# Antibody Fv variants against a bacterial VapC family toxin

The binder covers a largely helical surface of a VapC family toxin from a bacterial type II toxin-antitoxin system. On this surface, the target's acidic E29, E32, E69 and E73 lie among the rings of F13, P31 and W68. All structures and binding outcomes described here are computed predictions, with no affinity measurements behind them.

Target sequence: MNLLLDTHALIWFLEGDDSLSVAAKEHIENPENINFVSVATFWEIAIKVSLNKLTMQMALHDFKQTIWENGLEVLPISIEHALFVSQLPFHHRDPFDRILIAQATIDNMAIVSRDKAMQFYNVKTVW

Starting Fv: VH: EVTLKESGPALVKPTQTLTLTCTFSGFSRHIVYIRGGWIRQPPGKALEWLANIYFLDQKYYNPSLKNRLTISKDTSKNQVVLTMTNMDPVDTATYYCARAIPFIFGVWGQGTMVTVSS VL: DIQMTQSPSSLSASVGDRVTITCLASEDISNRLAWYQQKPGKAPKLLIYAASDLQSGVPSRFSGSGSGTDYTLTISSLQPEDFATYYCQQAVSSSVTFGGGTKVEIK

Backbone model:
Amino acid sequence: MNLLLDTHALIWFLEGDDSLSVAAKEHIENPENINFVSVATFWEIAIKVSLNKLTMQMALHDFKQTIWENGLEVLPISIEHALFVSQLPFHHRDPFDRILIAQATIDNMAIVSRDKAMQFYNVKTVW
Amino acid sequence: EVTLKESGPALVKPTQTLTLTCTFSGFSRHIVYIRGGWIRQPPGKALEWLANIYFLDQKYYNPSLKNRLTISKDTSKNQVVLTMTNMDPVDTATYYCARAIPFIFGVWGQGTMVTVSS
Amino acid sequence: DIQMTQSPSSLSASVGDRVTITCLASEDISNRLAWYQQKPGKAPKLLIYAASDLQSGVPSRFSGSGSGTDYTLTISSLQPEDFATYYCQQAVSSSVTFGGGTKVEIK
Repeated sequence: MNLLLDTHALIWFLEGDDSLSVAAKEHIENPENINFVSVATFWEIAIKVSLNKLTMQMALHDFKQTIWENGLEVLPISIEHALFVSQLPFHHRDPFDRILIAQATIDNMAIVSRDKAMQFYNVKTVW
Repeated sequence: EVTLKESGPALVKPTQTLTLTCTFSGFSRHIVYIRGGWIRQPPGKALEWLANIYFLDQKYYNPSLKNRLTISKDTSKNQVVLTMTNMDPVDTATYYCARAIPFIFGVWGQGTMVTVSS
Repeated sequence: DIQMTQSPSSLSASVGDRVTITCLASEDISNRLAWYQQKPGKAPKLLIYAASDLQSGVPSRFSGSGSGTDYTLTISSLQPEDFATYYCQQAVSSSVTFGGGTKVEIK
């Protein structure tokens, strides 16, 4: 199963935070699943750190290596992904969540997210 | 900064059971993320995968050896343990432990030579 | 079980040469391929993952390419420290398999 982690799920996973649900942890840790992190998530994290709105236990420059060492793959954003956002209804306004929904829809992935608003889109969610 | 070190006997007699221990160190907060594997290499020969163990105790074995192998972990000691039964001189090899990601090995121990001989 | 056939089994080359090593999978592995370098008496070291992605700290003279069943490791300009045995490994199956290795010797 191809999983796309949202920003909170990613941070909670990497920091060992118990806010990550048991079901999410079990899916991410199943070695037969492939776990993806969007480039958009890196961008969102960088913005929030620069604005002092997110504190992380690790240095930001170590972040890409930490993603790799935990068996997570980086998912680039295609033109198709970006343009698909224009077709999404406005159940969610956050541009970072909207690109994740577009990527998961086009690439047939399940989104790992606590956000119940994801359920209004025709995407599989895990929590 | 994660490091791995193998320990166990260097000499084993035929038919005996080998027990090898891999100790993980250098990770500070993520003890729950112990993911380990064992690979061996007979002198002058290719690498051969033996077994992997993951966070929720998921275990995978080389199908040709699975009846002889048991992998386990002790999270309190940051250890992964391999047991291999009915040792034979053809099992003489360097045994490596490695951190699995999930089926690629990004960090390896230095290896331990195990000789099976009368 | 996915068999990995690696060629050549050995080669000799001069410093500065371009070296190419191939790895054939018995079925499509969708770029789930790793390359390792092993120097005599040392543990293997991961060079490349996902067929083409360089591991941190690996010199840029190493590159990986290929798709489907056919994969290649290239050393663009062989250096004296590149004398080693190289292994490919498929990472798509829960039953891990390595190639037979390629020994690179410097003339």

Numbering is sequential along each chain and follows no antibody scheme. Binder residues are labelled heavy or light. Each round is compared with the parent sequence, the best-ranked design up to that point.

## The surface around target E29, P31 and E73

Round 1 substitutes F to S at position 55 of the heavy chain, in CDR-H2, where the phenylalanine rests against target E29. The variant ranks far better and becomes the parent sequence. The serine hydrogen-bonds to target E29, while heavy R35 gains a hydrogen bond to target N70 and heavy L56 reaches target K25. A small hydroxyl probably suits the carboxylate better than a bulky nonpolar ring does.

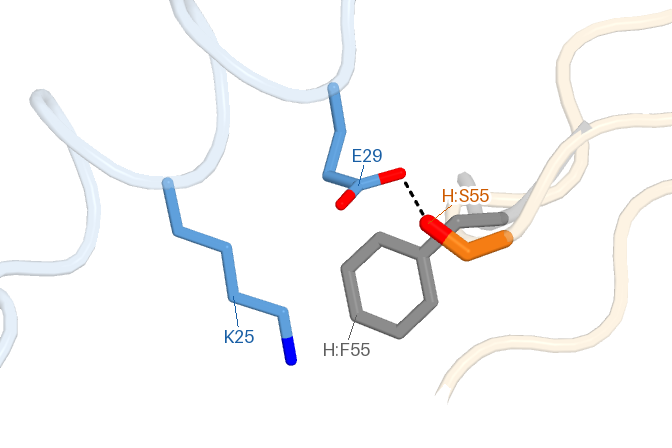
Heavy F to S at position 55 beside target K25 and E29, with the old side chain gray, the new one orange and target residues blue. In every panel, a dashed line is a polar contact in that particular model; the discussion ignores those that don't recur across predictions.

Round 2 combines R to L at heavy position 29 (CDR-H1) with R to Y at light position 32 (CDR-L1). Heavy R29 grazes target Q57; light R32 lies against target I34 and forms a salt bridge with E73. Predicted binding is reduced, and neither substitution is kept. The leucine finds no stable partner, and the tyrosine only brushes target I34 and E73. The lost charge pair is a plausible cause, although the two changes cannot be separated.

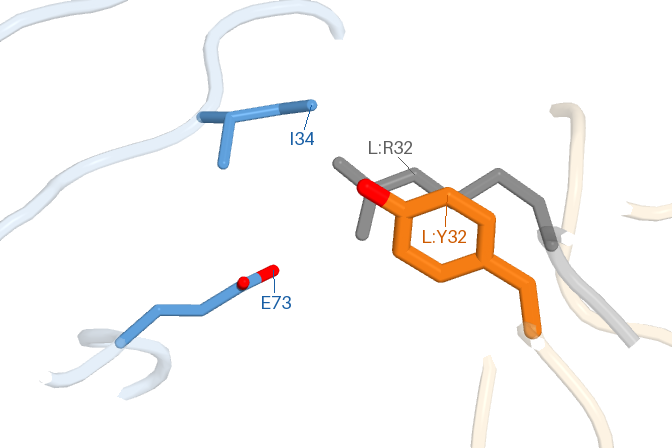
Light R to Y at position 32, with target I34 and E73.

Round 3 changes P to R at heavy position 102, in CDR-H3, where the proline sits against target P31. The modelled interaction gets much stronger, and the arginine is carried forward. It hydrogen-bonds to the backbone of target P31 and N33. Its long side chain likely delivers donors to carbonyl groups that proline cannot satisfy.

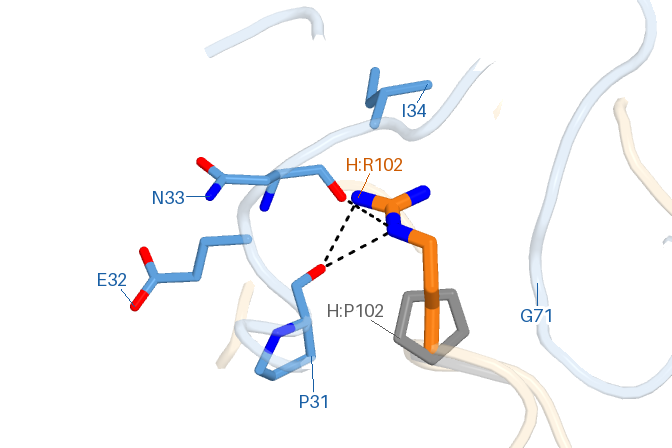
Heavy P to R at position 102, with target P31 through I34 and G71.

Round 4 pairs Y to N at heavy position 60 (CDR-H2) with F to M at heavy position 103 (CDR-H3). Both rings cover target P31 and E32, and the tyrosine also hydrogen-bonds to that glutamate. The pair ranks far worse and is dropped. The asparagine scarcely reaches target P31, and the methionine makes no lasting contact. Elsewhere, heavy R29 and H30 gain contacts, but heavy R35 loses its bond to target N70 and light Q55 leaves target W68. At least one of the rings appears important for seating the Fv.

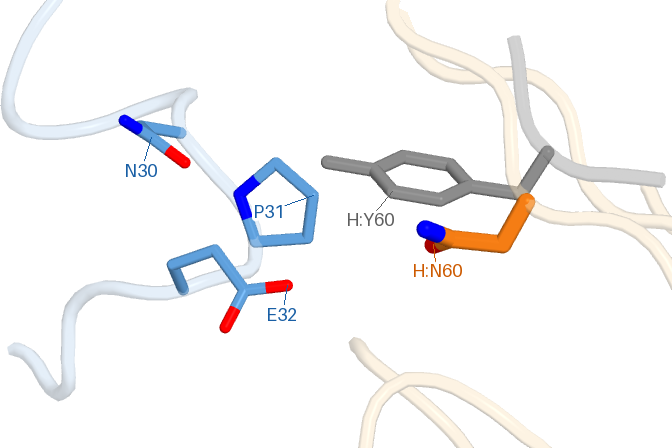
Heavy Y to N at position 60, with target N30, P31 and E32.

## CDR-H3 and the neighbouring CDR-H2

Round 5 makes two heavy CDR-H3 substitutions, R to Y at position 102 and I to L at position 104. The arginine bonds to the backbone of target P31 and N33, while the isoleucine just reaches target W68. Predicted binding falls sharply, so the parent sequence stands. The variant cannot be placed reliably on the target, leaving no contacts to interpret. Given round 3, loss of the arginine is a reasonable suspect.

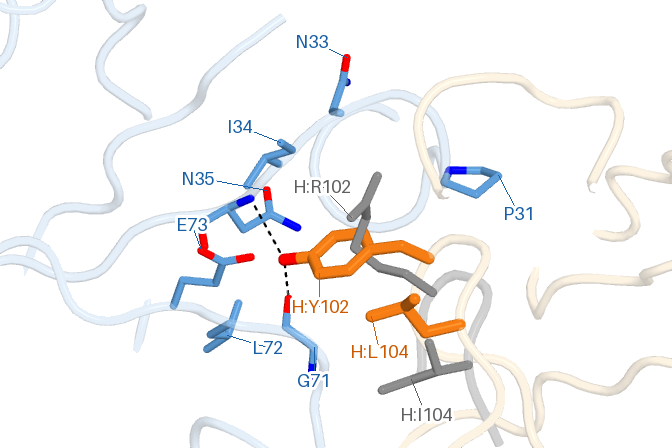
Heavy R to Y at position 102 and I to L at position 104, with target residues including P31, N33 and E73.

Round 6 substitutes L to F at heavy position 56, a CDR-H2 residue lying along target K25, E26 and E29. Predicted binding is essentially unchanged, and leucine stays. The phenylalanine meets the same residues, suggesting that this helical face accepts either hydrophobic side chain and offers little to extra bulk.

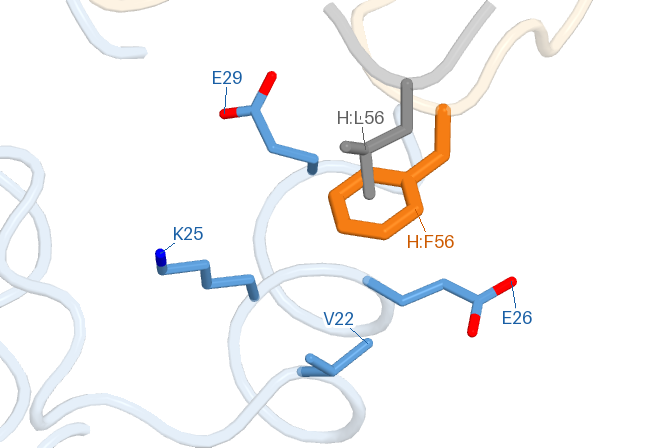
Heavy L to F at position 56, with target V22, K25, E26 and E29.

Round 7 joins I to L at heavy position 104 with V to Y at light position 92 (CDR-L3). The isoleucine skims target W68, and the valine has no consistent target contact. This variant is predicted to bind more tightly, and both substitutions enter the parent sequence. The leucine now settles against target W68, whereas the tyrosine still lacks a steady partner. Leucine's branching may fit the indole better, but neither change is tested alone. Its acceptance here also points toward heavy position 102 as the difficulty in round 5.

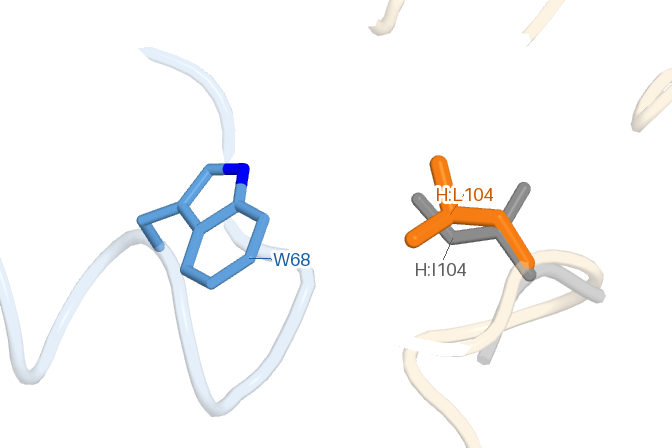
Heavy I to L at position 104, with target W68.

## The CDR-H1 and CDR-H2 contacts

Round 8 changes Q to F at heavy position 58, in CDR-H2. The glutamine hydrogen-bonds to the backbone of target E29 and leans on P31. The variant ranks about level with the parent sequence and is not retained. The ring spreads over target E29, N30 and P31; heavy R35 and S55 add contacts with target E29, while heavy Y33 loses its own. These gains may offset the missing hydrogen bond.

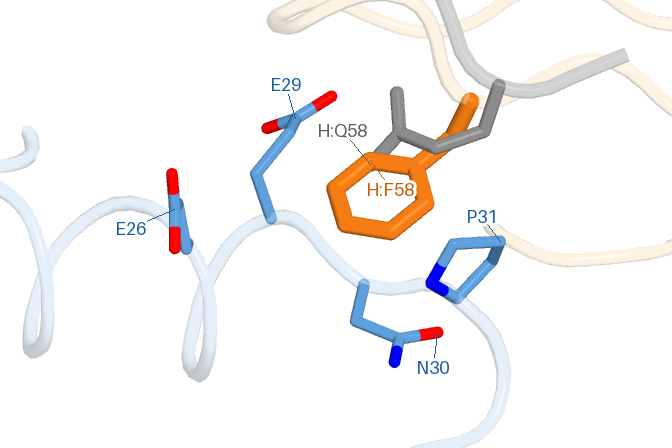
Heavy Q to F at position 58, with target E26, E29, N30 and P31.

Round 9 introduces R to Y at heavy position 29, whose arginine forms a salt bridge with target D62 in the current parent sequence. The modelled interaction holds roughly steady, and arginine remains. The tyrosine lies against target M58 instead. Because the arginine's partner differs between models, this may be an adaptable edge where a salt bridge contributes little.

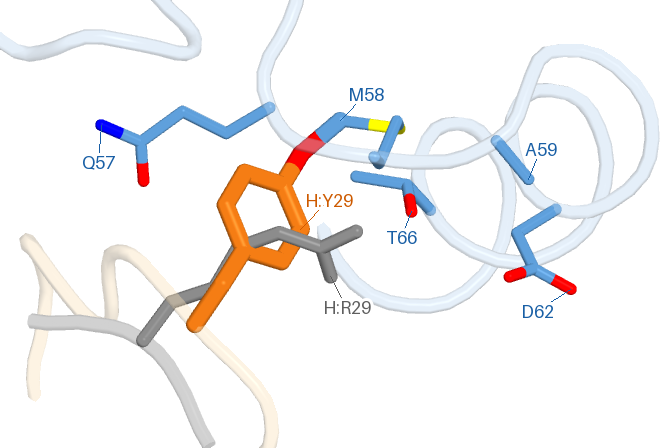
Heavy R to Y at position 29, with target residues including Q57, M58 and D62.

Round 10 combines Q to R at heavy position 58 with S to N at light position 30 (CDR-L1). The glutamine engages target P31 and the backbone of E29, while the serine has no stable partner. Predicted binding shows little change, and neither substitution is adopted. The arginine rests on target N30 and P31 without the backbone bond, and the asparagine stays unengaged. As in round 8, that bond seems replaceable.

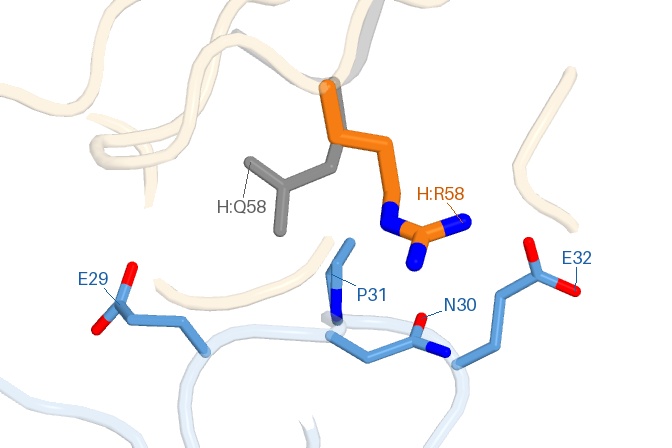
Heavy Q to R at position 58, with target E29 through E32.

Round 11 substitutes R to L at heavy position 35, in CDR-H1. This arginine makes a salt bridge with target E29 and a hydrogen bond to N70. The variant is predicted to bind more weakly and is set aside. Leucine keeps no steady hold on the target. Other contacts also shift: heavy L56 leaves target K25, and heavy R99 trades its salt bridge with target E69 for a backbone bond. The acidic site probably favors arginine's charge and reach.

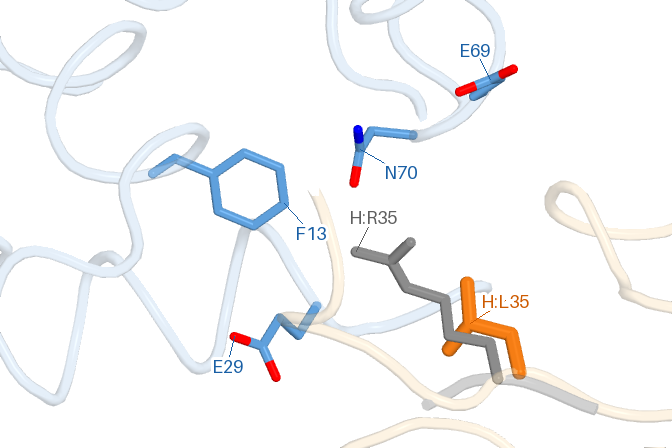
Heavy R to L at position 35, with target F13, E29, E69 and N70.

Round 12 changes Y to S at heavy position 54, where the CDR-H2 tyrosine presses against target P31. The result ranks far worse, and tyrosine is kept. No dependable model of the complex emerges, so the explanation is tentative. Aromatic rings often stack well against proline, and serine offers no comparable surface.

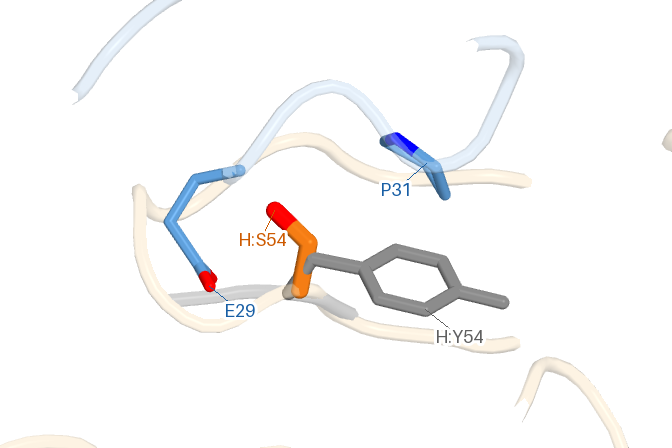
Heavy Y to S at position 54, overlaid on the parent sequence's pose, with target E29 and P31.

## Around target W68, E69 and the adjoining loops

Round 13 pairs R to S at heavy position 102 with Y to F at light position 49, in the framework. The arginine bonds to the backbone of target P31 and N33, and the tyrosine flanks target W68. The modelled interaction gets much weaker, and both substitutions are discarded. Serine keeps the bond to target P31 but not N33. The phenylalanine still meets target W68, to which light Q55 gains a hydrogen bond. The shorter reach at heavy position 102 is the likelier cause, though this pairing does not isolate it.

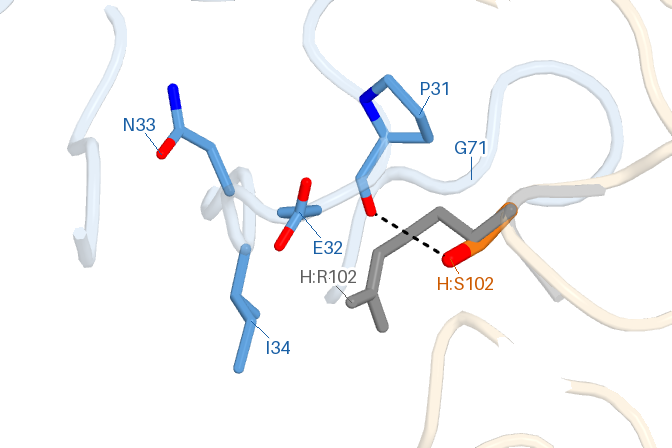
Heavy R to S at position 102, with target P31 through I34 and G71.

Round 14 substitutes R to N at heavy position 99, a CDR-H3 residue salt-bridged to target E69. The ranking hardly moves, and the parent sequence is retained. The asparagine has no persistent target contact, so the bridge apparently adds little, perhaps because shedding water from the charges offsets their attraction.

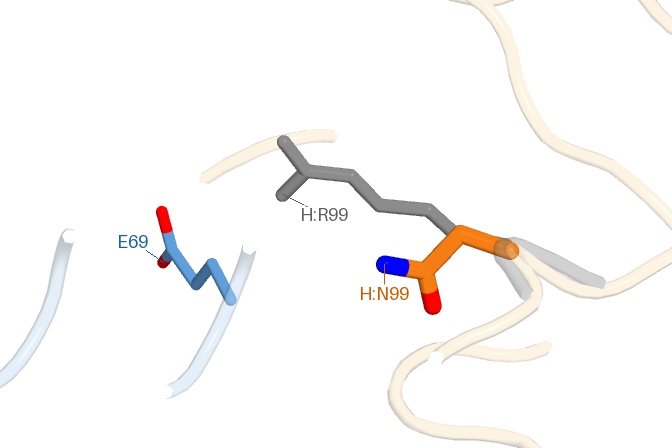
Heavy R to N at position 99, with target E69.

Round 15 changes I to L at heavy position 34, a CDR-H1 residue with no regular target contact. Predicted binding is about the same, and isoleucine stays. The leucine is equally uninvolved, consistent with a conservative exchange outside the contact surface.

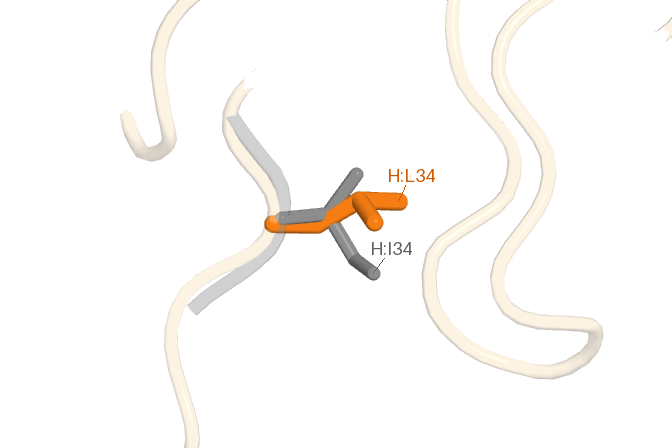
Heavy I to L at position 34, with no target residue near enough to draw.

## The interface as a whole

The best design is the round 7 variant, which ranks far better than the start and has a confidently predicted interface. It carries heavy S55, R102 and L104, together with light Y92.

Final Fv: VH: EVTLKESGPALVKPTQTLTLTCTFSGFSRHIVYIRGGWIRQPPGKALEWLANIYSLDQKYYNPSLKNRLTISKDTSKNQVVLTMTNMDPVDTATYYCARAIRFLFGVWGQGTMVTVSS VL: DIQMTQSPSSLSASVGDRVTITCLASEDISNRLAWYQQKPGKAPKLLIYAASDLQSGVPSRFSGSGSGTDYTLTISSLQPEDFATYYCQQAYSSSVTFGGGTKVEIK

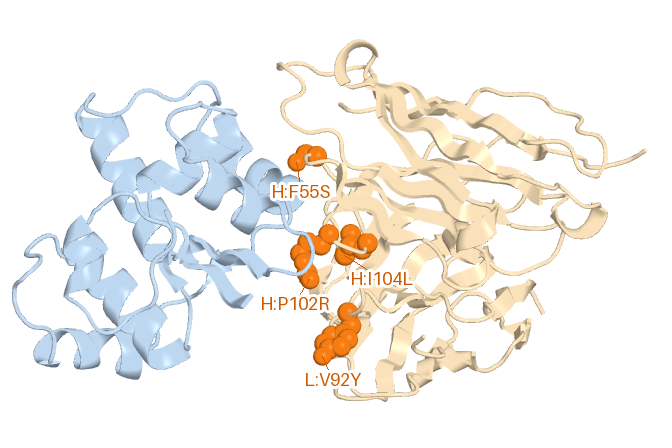
The final complex, with the target pale blue, the binder pale orange and side chains that differ from the start as orange spheres.

The predictions favor polar partners for target E29: a small hydroxyl at heavy position 55 and a long, positive side chain at heavy position 35. Around target P31, they favor arginine at heavy position 102, reaching the target backbone, and an aromatic ring at heavy position 54. Paired substitutions give less direct support to the rings of heavy Y60 and F103, to light R32 opposite target E73, and to heavy L104, which joins light L46, Y49 and Q55 around target W68.

Heavy positions 29, 34, 56, 58 and 99 each accept an alternative with little predicted effect, so not every modelled salt bridge or hydrogen bond matters. The changes to avoid, by these predictions, are a bulky nonpolar ring at heavy position 55, removal of the aromatic cover over target P31, and replacement of heavy R35 or R102.